The site posed a problem of mixed chemistry: a helix crowded with glutamates and flanked by arginines lay beside a strand with exposed backbone and small hydrophobic side chains. It belonged to a DUF503 domain-containing protein from Myxococcia, and the binder was an antibody Fv. All structures and changes in binding described here were computed, not measured.

Target sequence: MIVGACVVELHIEGAQSLKAKRGVIRSIVRRVRNEFNLAVSEIGGQDTWQYAALGLAAAGMDAATVRSVLERAGEFIEELHLARVLSADIEVVDLPHDERPWNPDGEEDEDED

Starting Fv: VH: QVQLQESGPGLVKPSETLSLTCTVSGGSLSSGITAWGWIRQPPGKGLEWIGSIDSSGSTYYNPSLKSRVTISVDTSKNQFSLKMNSMTAADTAVYYCARIRQFHEFPTRRPRNQPVSYWGQGTLVTVSS VL: QSALTQPPSVSGAPGQRVAISCTGSSALIGPENNVHWYQQLPRTAPKLLIYGNNDRASGVPDRFSGSQSGTSASLVITGLQPEDEADYFCQSYDSSLNVLVFGTGTKVTVL

Modelled complex:
């Protein structure tokens, strides 16, 4: 299993209050969730007027595909023009899984023929 | 939506310096996922990347050209520029400015993919006496 | 020195399928290196056609597709149209040398 994460750091230049900044961030998060099959969370800057950090995460079968969806999401956020992207750093890892079929209660796989 | 326009002389004498400017509209030079670059194409030939500058001010140059190329940014005018010294007839080409998407890989901070998302119209530069 | 090699030309009749190969070293084309493709119509600037694994740029018809296997990438045009007559370039990035590399280019002729 391939897992990818992206930390997107944002500058919200026109925010005049913490409430206004949080409104911008909620809009960005909603739009990303609507466009992409990604987990999205605000992971930092919740109490800072002009800064936020978003965490994006994806799972897939291959690194190129997982990296591509995270890159497309970063570009999508930039092109919303609601905030300026300061950075978008990606890490992609392989989490190996058991290659045997799932077998509840320890029963033998019928594929033993 | 992003537009790139090259400006500068169309004719340069041998041994002189080429100076080109790219004006960016519909976007900001300060994006952390963008590099700004120059690419050239000699008549009837392929594409050659000259160099790029990212939002941190880091410059990257084609090793074959590095000794005579400088790329700089003027954020107040939303422009970036190319200077190329010691021009020869072999440097006759169409010069494109370009927007390059650049995402960094953690922890190395190196980019892995750099598609050229937008190209300027290009400007022909002829090196002739 | 890094290089991406393409056939100089390919041709096909309208409605046919054509494929353009792009081959390079493992530093340029591999499991985590995506190949991008550009279309250049005569006397115009190149434009991004395919990026990443198989992502089409905005406005690119679905008859254009990309694939990648080993140290080779391919651009495929199905249902070839007269307006597809252009030069096509692949491109990759060598992250160890910090070099952006274009392929040698392929002219597509529609018969």
């Amino acid at each position: 299993m391939i897992v990818g994460a992206c930390v997107v750091e944002l500058h919200i230049e026109g925010a005049q209050s913490l409430k206004a900044k949080r409104g911008v961030i909620r809009s960005i998060v909603r739009r990303v969730r609507n466009e992409f099959n990604l987990a999205v969370s605000e992971i930092g800057g919740q109490d800072t007027w002009q800064y936020a950090a978003l965490g994006l995460a994806a799972a897939g079968m291959d690194a190129a595909t997982v990296r591509s969806v995270l890159e497309r999401a970063g570009e999508f956020i930039e092109e919303l023009h609601l905030a300026r992207v300061l950075s978008a750093d990606i890490e992609v890892v392989d989490l190996p899984h058991d290659e045997r079929p799932w077998n509840p209660d320890g029963e033998e796989d019928e594929d033993e023929d | 939506q992003v537009q790139l326009q090259e400006s500068g002389p169309g004719l340069v004498k041998p041994s002189e310096t080429l100076s080109l400017t790219c004006t960016v509209s519909g976007g900001s030079l300060s994006s952390g996922i963008t590099a700004w670059g120059w690419i050239r194409q000699p008549p009837g030939k392929g594409l050659e990347w000259i160099g790029s500058i990212d939002s941190s001010g880091s410059t990257y140059y084609n090793p074959s050209l590095k000794s005579r190329v400088t790329i700089s940014v003027d954020t107040s005018k939303n422009q970036f520029s190319l200077k190329m010294n010691s021009m020869t007839a072999a440097d006759t080409a169409v010069y494109y400015c370009a927007r390059i998407r650049q995402f960094h890989e953690f922890p190395t901070r190196r980019p892995r993919n750099q598609p050229v998302s937008y190209w300027g119209q290009g400007t022909l530069v002829t090196v002739s006496s | 020195q890094s290089a991406l090699t393409q056939p100089p030309s390919v041709s096909g009749a309208p409605g046919q399928r054509v494929a353009i190969s792009c081959t390079g070293s493992s530093a340029l084309i591999g499991p985590e290196n995506n190949v991008h493709w550009y279309q250049q119509l005569p006397r115009t600037a190149p434009k991004l056609l395919i990026y990443g694994n198989n992502d089409r740029a905005s406005g690119v018809p679905d008859r254009f597709s990309g694939s990648q296997s080993g140290t080779s990438a391919s651009l495929v045009i199905t249902g070839l149209q007269p307006e597809d007559e252009a030069d096509y370039f692949c491109q990759s990035y060598d992250s160890s040398l910090n070099v952006l590399v274009f392929g040698t280019g392929t002219k597509v002729t529609v018969l």

Numbering runs sequentially along each chain. Binder residues carry a VH or VL label, and unlabelled residues are the target's. Each round began from the best design so far.

## Round 1

Think of VH Ser30Tyr, Ile33Leu and Arg99Ile with VL Asp55Leu as a predicted downgrade to binding. VH Arg99 had formed salt bridges with Glu75 and Glu79, and VL Asp55 with Arg72. Their greasy replacements could not, which may have outweighed new bridges elsewhere. VH Tyr30 still lay against Arg84, while VH Leu33 traded Ala88 for Val85.

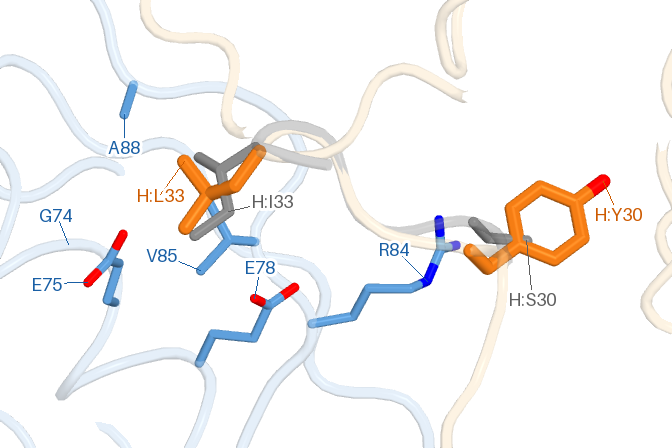
VH Ile33Leu and Ser30Tyr near Glu78, Arg84 and Val85, with old side chains gray, new ones orange and target residues blue. These views use one predicted model apiece and draw its polar contacts as dashes; some don't hold up in repeat predictions, and the text doesn't count them.

## Round 2

The VH Ile33Gln and Phe103Tyr variant was predicted to bind far worse. VH Ile33 had rested on Glu78 and Ala88, and VH Phe103 on Glu71, Ala88 and Ile90. Polar groups may have suited this partly hydrophobic patch poorly, but the variant had no reliable pose to inspect.

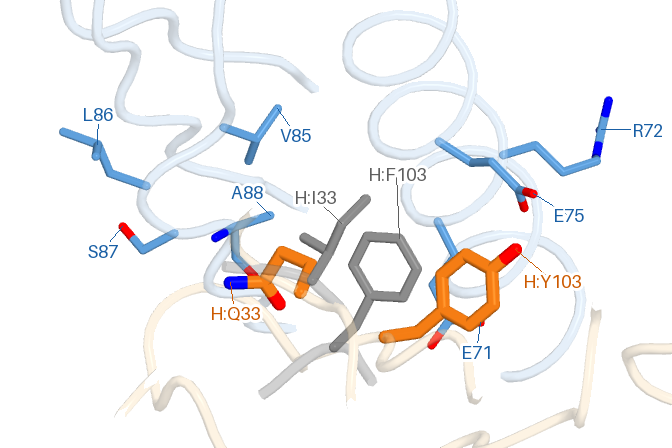
VH Phe103Tyr and Ile33Gln, overlaid on the earlier pose, near Glu71, Val85 and Ala88.

## Round 3

Where VH Phe103Glu and Phe106Tyr were made, predicted affinity fell sharply. VH Phe106 had hydrogen-bonded to the Ile90 backbone and leaned on Glu91. No dependable pose emerged, though a carboxylate at VH 103 would plausibly have been repelled by Glu71.

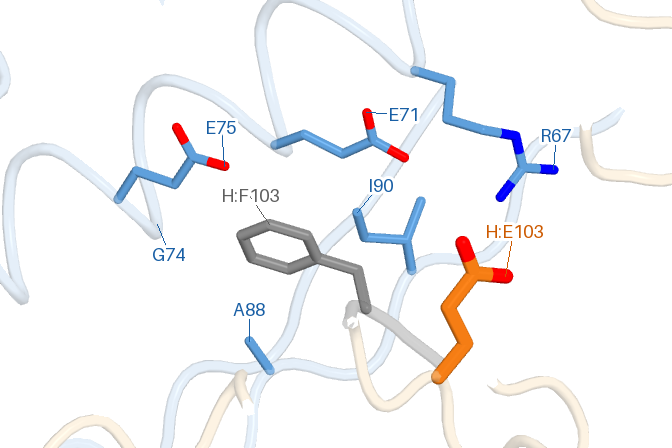
VH Phe103Glu near Glu71, Glu75, Ala88 and Ile90.

## Round 4

VH Arg101Tyr amounted to a predicted downgrade. The arginine, in CDR-H3, had bridged to Glu75 and Glu79. Tyrosine still covered Glu75 and hydrogen-bonded to Glu79 but carried no charge, and VH Arg99 also lost its Glu75 bridge. This lone mutation suggested that the acidic cluster preferred a cation.

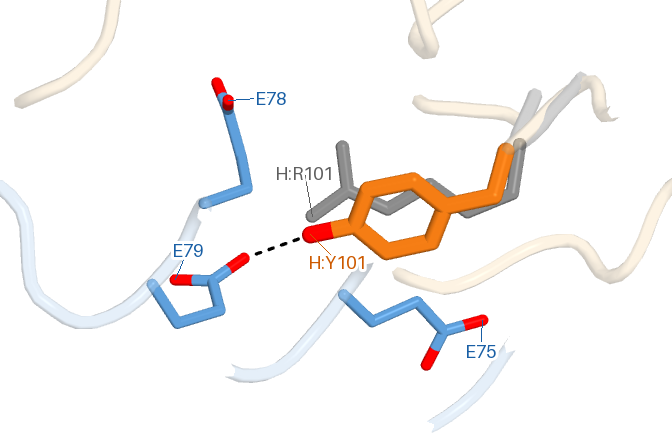
VH Arg101Tyr beside Glu75, Glu78 and Glu79.

## Round 5

The variant combining VH Gly32Val and Pro115Arg with VL Asn33Thr and Gly52Asn was predicted to bind better. VH Val32 kept glycine's backbone hydrogen bond to Val85 and added packing along Val85, Leu86 and Ser87. Two previously idle positions joined in: VH Arg115 paired with Glu75, and VL Asn52 hydrogen-bonded to Ser68 and Glu71. VL 33 stayed out of contact.

These additions apparently outweighed VH Arg99 releasing Glu75 and VH Phe103 leaving Ala88 and Ile90. None could be credited alone, and all four were carried forward.

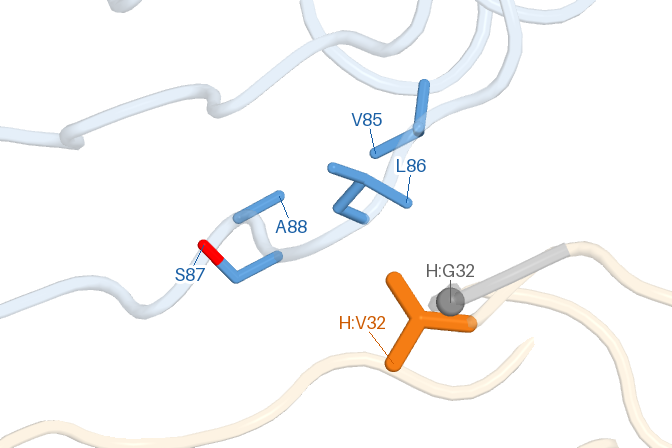
VH Gly32Val beside Val85, Leu86 and Ser87.

## Round 6

With VH Ser31Arg and Phe106Tyr, modelled affinity dropped steeply. VH Arg31 turned serine's hydrogen bond with Glu78 into a salt bridge, but VH Tyr106 lost touch with Glu91, and VH Arg99 with Glu79. These shifts hardly explained so large a fall.

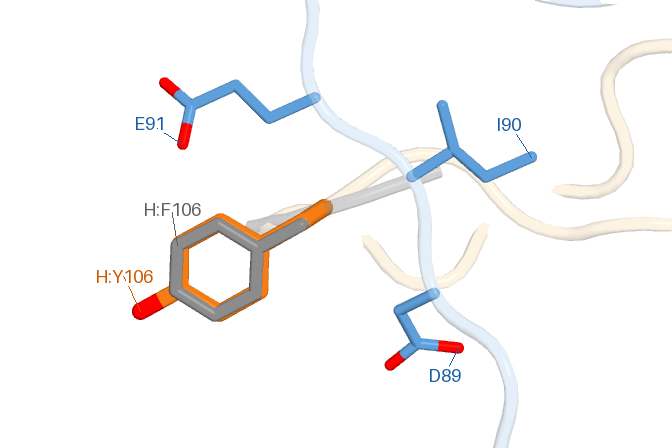
VH Phe106Tyr near Asp89, Ile90 and Glu91.

## Round 7

Think of VH Ser30Asn as neutral for predicted binding. Serine had only grazed Arg84, and asparagine settled against it without evident benefit, so serine stayed.

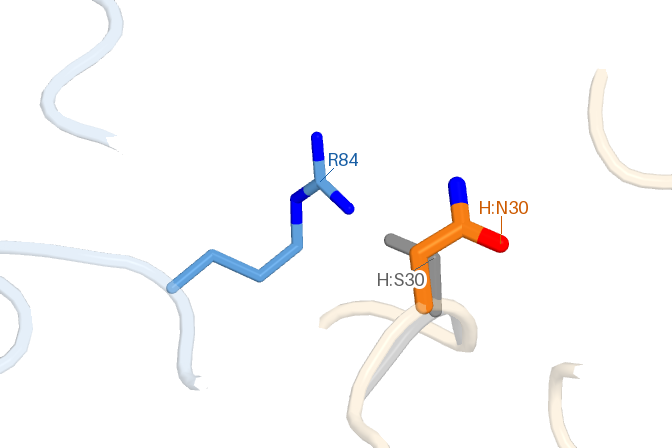
VH Ser30Asn beside Arg84.

## Round 8

The VH Ser31Asp and Arg101Pro variant was expected to bind worse. VH Asp31 put a negative charge beside Glu78, where serine had offered a hydrogen bond, and VH Pro101 touched Glu75 without arginine's salt bridges. Both plausibly worsened the charge match, despite extra packing by VH Phe103.

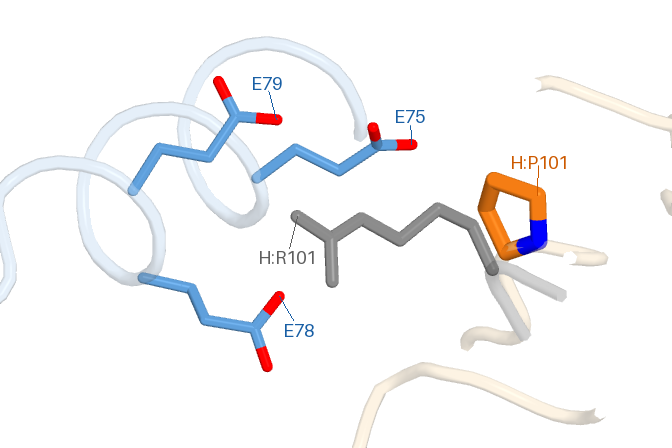
VH Arg101Pro near Glu75, Glu78 and Glu79.

## Round 9

Where VH Val32Ala, Arg101Ser, Phe103Thr and Arg112Ser were made, computed affinity plunged. VH Ala32 packed only on Leu86, VH Ser101 swapped salt bridges for a hydrogen bond to Glu75, and VH 112 no longer reached Arg67. VH Thr103 gained a hydrogen bond to Glu71 and contact with Ile90, but shrinking all these side chains probably cost too much surface and charge.

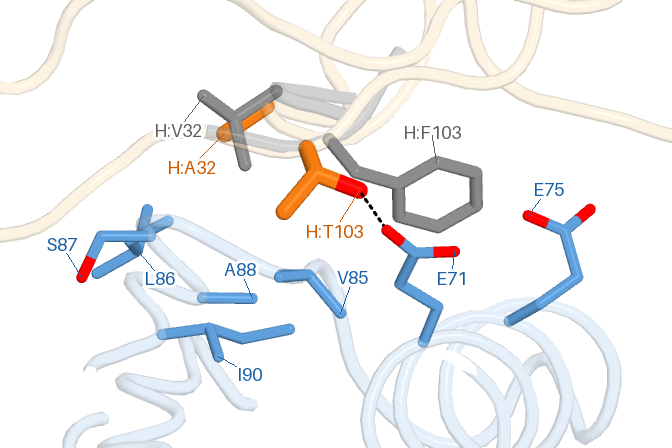
VH Val32Ala and Phe103Thr near Glu71, Leu86 and Ile90.

## Round 10

VH Ser30Trp, Ser31Arg and Arg99Lys with VL Asn52Pro made for a predicted downgrade. VH Trp30 found no steady partner, VH Arg31 again paired with Glu78, and VH Lys99 preserved the Glu79 bridge. VL Pro52, having no hydrogen-bond donor, gave up asparagine's bonds to Ser68 and Glu71, a possible source of the decline.

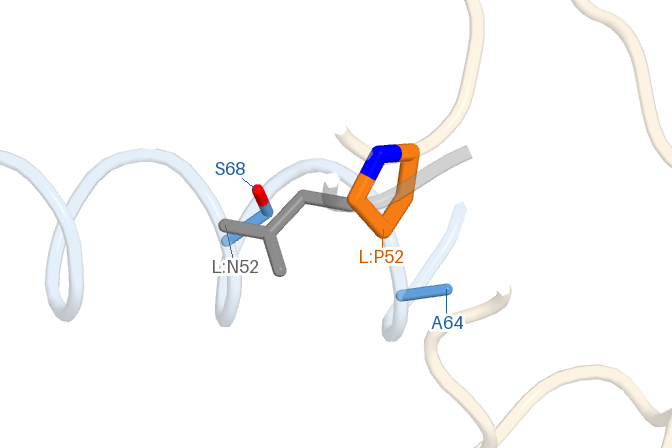
VL Asn52Pro near Ala64 and Ser68, with the old binder overlaid on the new pose.

## Round 11

The variant carrying VH Phe103Leu, Glu105Asp and Arg109Tyr with VL Tyr51Met was predicted to bind far worse. Beforehand, VH Glu105 had bridged to Arg67 and VH Arg109 to Asp89, while the rings of VH Phe103 and VL Tyr51 lay on Glu71 and Arg72, respectively. Shortening one charged side chain and removing the other charge may have hurt, but without a trustworthy pose the cause remained open.

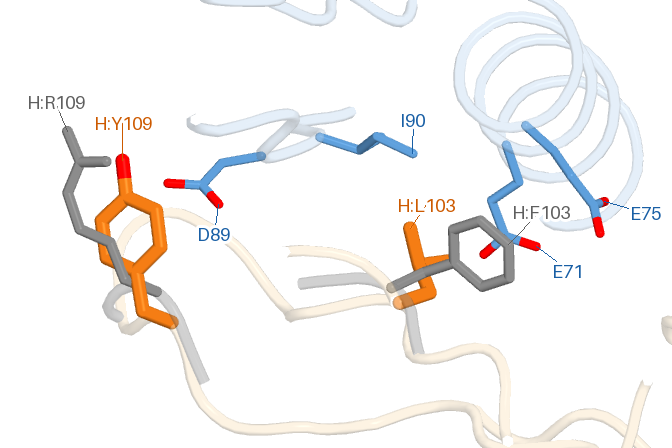
VH Arg109Tyr and Phe103Leu, overlaid on the earlier pose, near Glu71, Asp89 and Ile90.

## Round 12

Once VH Glu105Gln and Arg115Ala were made, predicted affinity slid a long way. The pair removed the charges that had complemented Arg67 and Glu75. That was a likely cause, although the variant could not be placed with confidence.

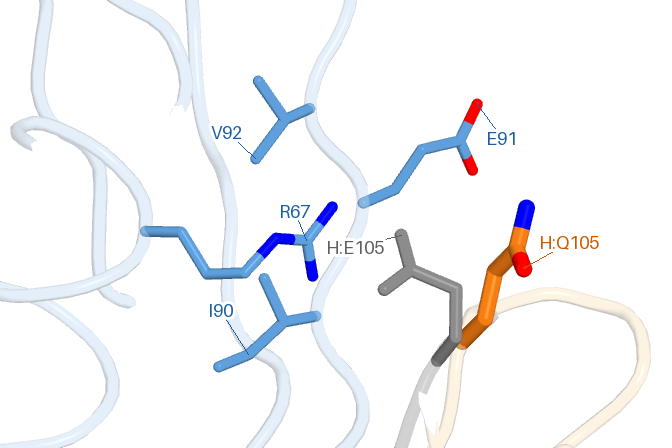
VH Glu105Gln near Arg67, Ile90 and Glu91.

## Round 13

Think of VH Phe106Leu with VL Asp55Val as a predicted upgrade. VH Leu106 retained phenylalanine's backbone bond to Ile90 and its packing on Asp89 and Glu91, so the ring seemed dispensable. VL Val55 exchanged a hydrogen bond to Ser68 for packing on Arg72, and VH Glu105 nestled against Arg67. Both mutations were kept, their separate contributions unknown.

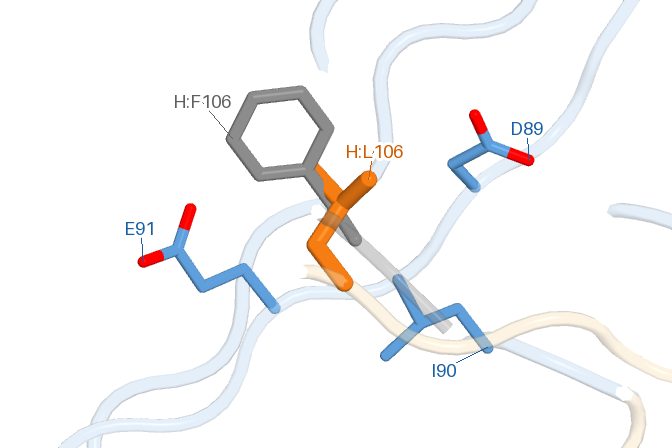
VH Phe106Leu beside Asp89, Ile90 and Glu91.

## Round 14

The VH Gln114Ser variant was expected to bind better. Neither side chain made steady contact with the target, so the effect was presumably indirect, perhaps through the shape of CDR-H3. VH Arg101 gained a bridge to Glu78, and VH Phe103 reached Gly74 and Ala88. Meanwhile, VH Arg99 lost Glu79, VH Leu106 lost Glu91, and VL Glu32 lost its bridge to Arg67. The serine was carried forward.

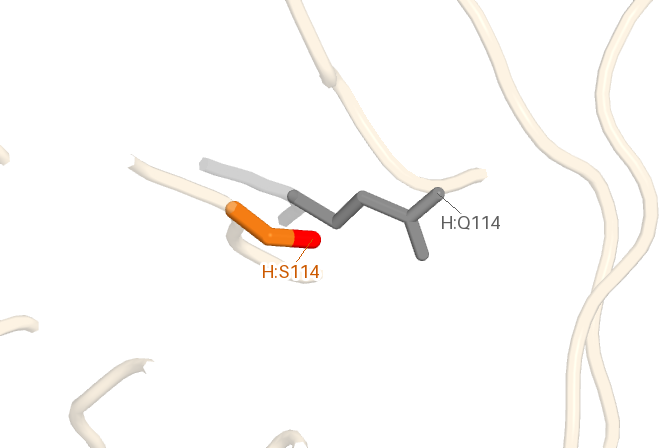
VH Gln114Ser, with no target residue close enough to be drawn.

## Round 15

Where VL Val55Glu was made, predicted affinity was about preserved. Glutamate kept the packing on Arg72 and added a salt bridge, whose benefit may have been offset by stripping water from the charges. Valine stayed.

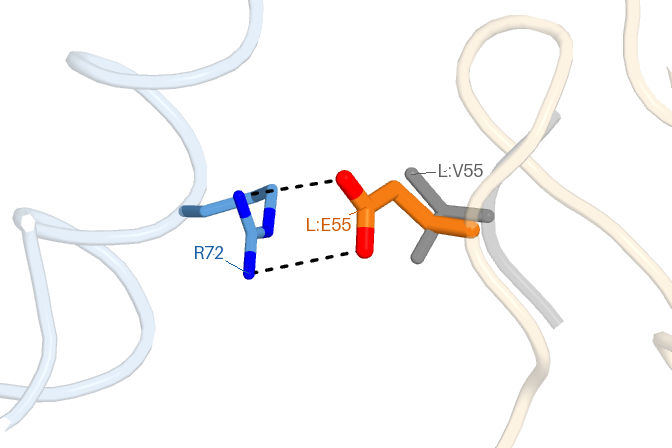
VL Val55Glu beside Arg72.

## Round 16

VH Asn113Arg was a large predicted downgrade. Asparagine had hydrogen-bonded to Glu71. Arginine formed a salt bridge there but also pressed against the like-charged Arg67, while VH Phe103 lost Ala88 and VH Glu105 lost Ile90. Repulsion and bulk probably outweighed the bridges gained here and elsewhere.

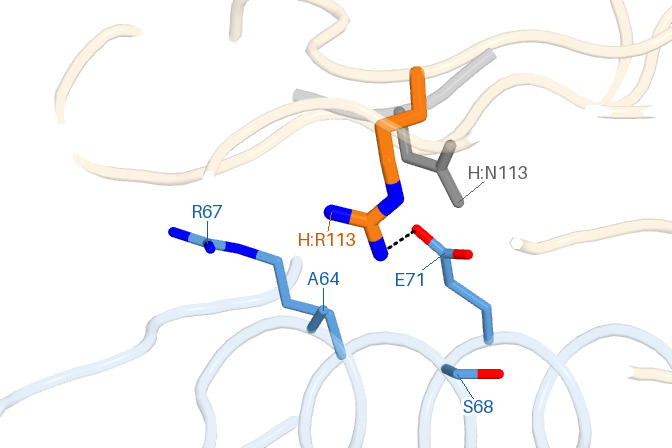
VH Asn113Arg near Arg67, Ser68 and Glu71.

## Round 17

The variant with VH Val32Gly, Arg101Tyr and Glu105Ser plus VL Asn34Glu was predicted to bind far worse. VH Gly32 made a backbone bond to Val85 but lacked valine's packing. VH Tyr101 again forfeited the glutamate bridges, and VH Ser105 lost the Arg67 bridge. VL Glu34 abandoned asparagine's bond to the Ala64 backbone and sat near the like-charged Glu71. Any of these could have contributed.

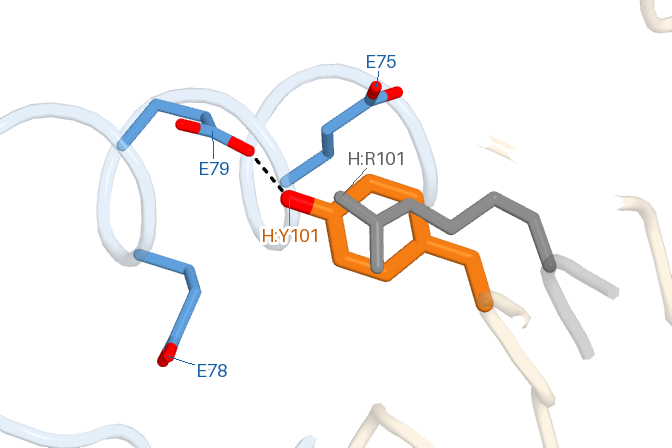
VH Arg101Tyr against Glu75, Glu78 and Glu79.

## What the predictions favored

The best design overall came from round 14 and was predicted to bind far better than the start, with a confidently modelled interface. It carried VH Gly32Val, Phe106Leu, Gln114Ser and Pro115Arg, and VL Asn33Thr, Gly52Asn and Asp55Val.

Final Fv: VH: QVQLQESGPGLVKPSETLSLTCTVSGGSLSSVITAWGWIRQPPGKGLEWIGSIDSSGSTYYNPSLKSRVTISVDTSKNQFSLKMNSMTAADTAVYYCARIRQFHELPTRRPRNSRVSYWGQGTLVTVSS VL: QSALTQPPSVSGAPGQRVAISCTGSSALIGPETNVHWYQQLPRTAPKLLIYNNNVRASGVPDRFSGSQSGTSASLVITGLQPEDEADYFCQSYDSSLNVLVFGTGTKVTVL

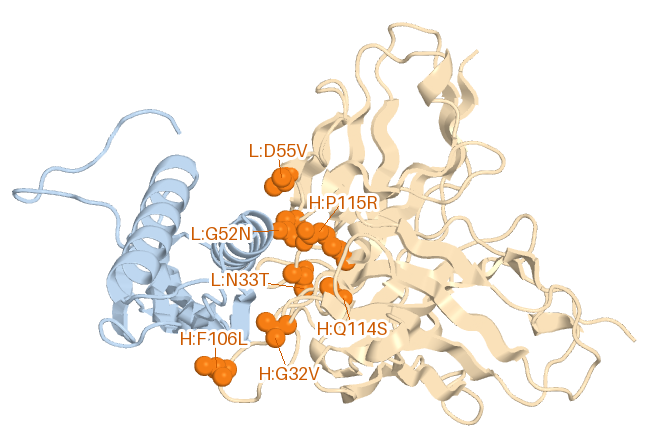
The final complex, with the target pale blue, the binder pale orange and side chains that differ from the start as orange spheres.

The predictions favored charges matched to their immediate surroundings: arginine at VH 101 and 115 for the acidic helix face around Glu75, arginine at VH 109 for Asp89, and glutamate at VH 105 for Arg67. Near the strand, they favored hydrophobic side chains at VH 32, 33, 103 and 106, with VH 104 and 106 bonding to the Ile90 backbone. Small neutral polar residues suited VH 31, VH 113, VL 34 and VL 52, and serine suited VH 114 away from the contact surface. VL 55 accepted valine or glutamate. Many of these preferences rested on grouped mutations and remained tentative.

The changes to avoid were removing the charge at VH 101, putting arginine at VH 113 beside Arg67 and, less certainly, replacing VH Phe103 or Glu105 or placing acids beside the target's glutamates. An added salt bridge was not, by itself, enough to improve predicted binding.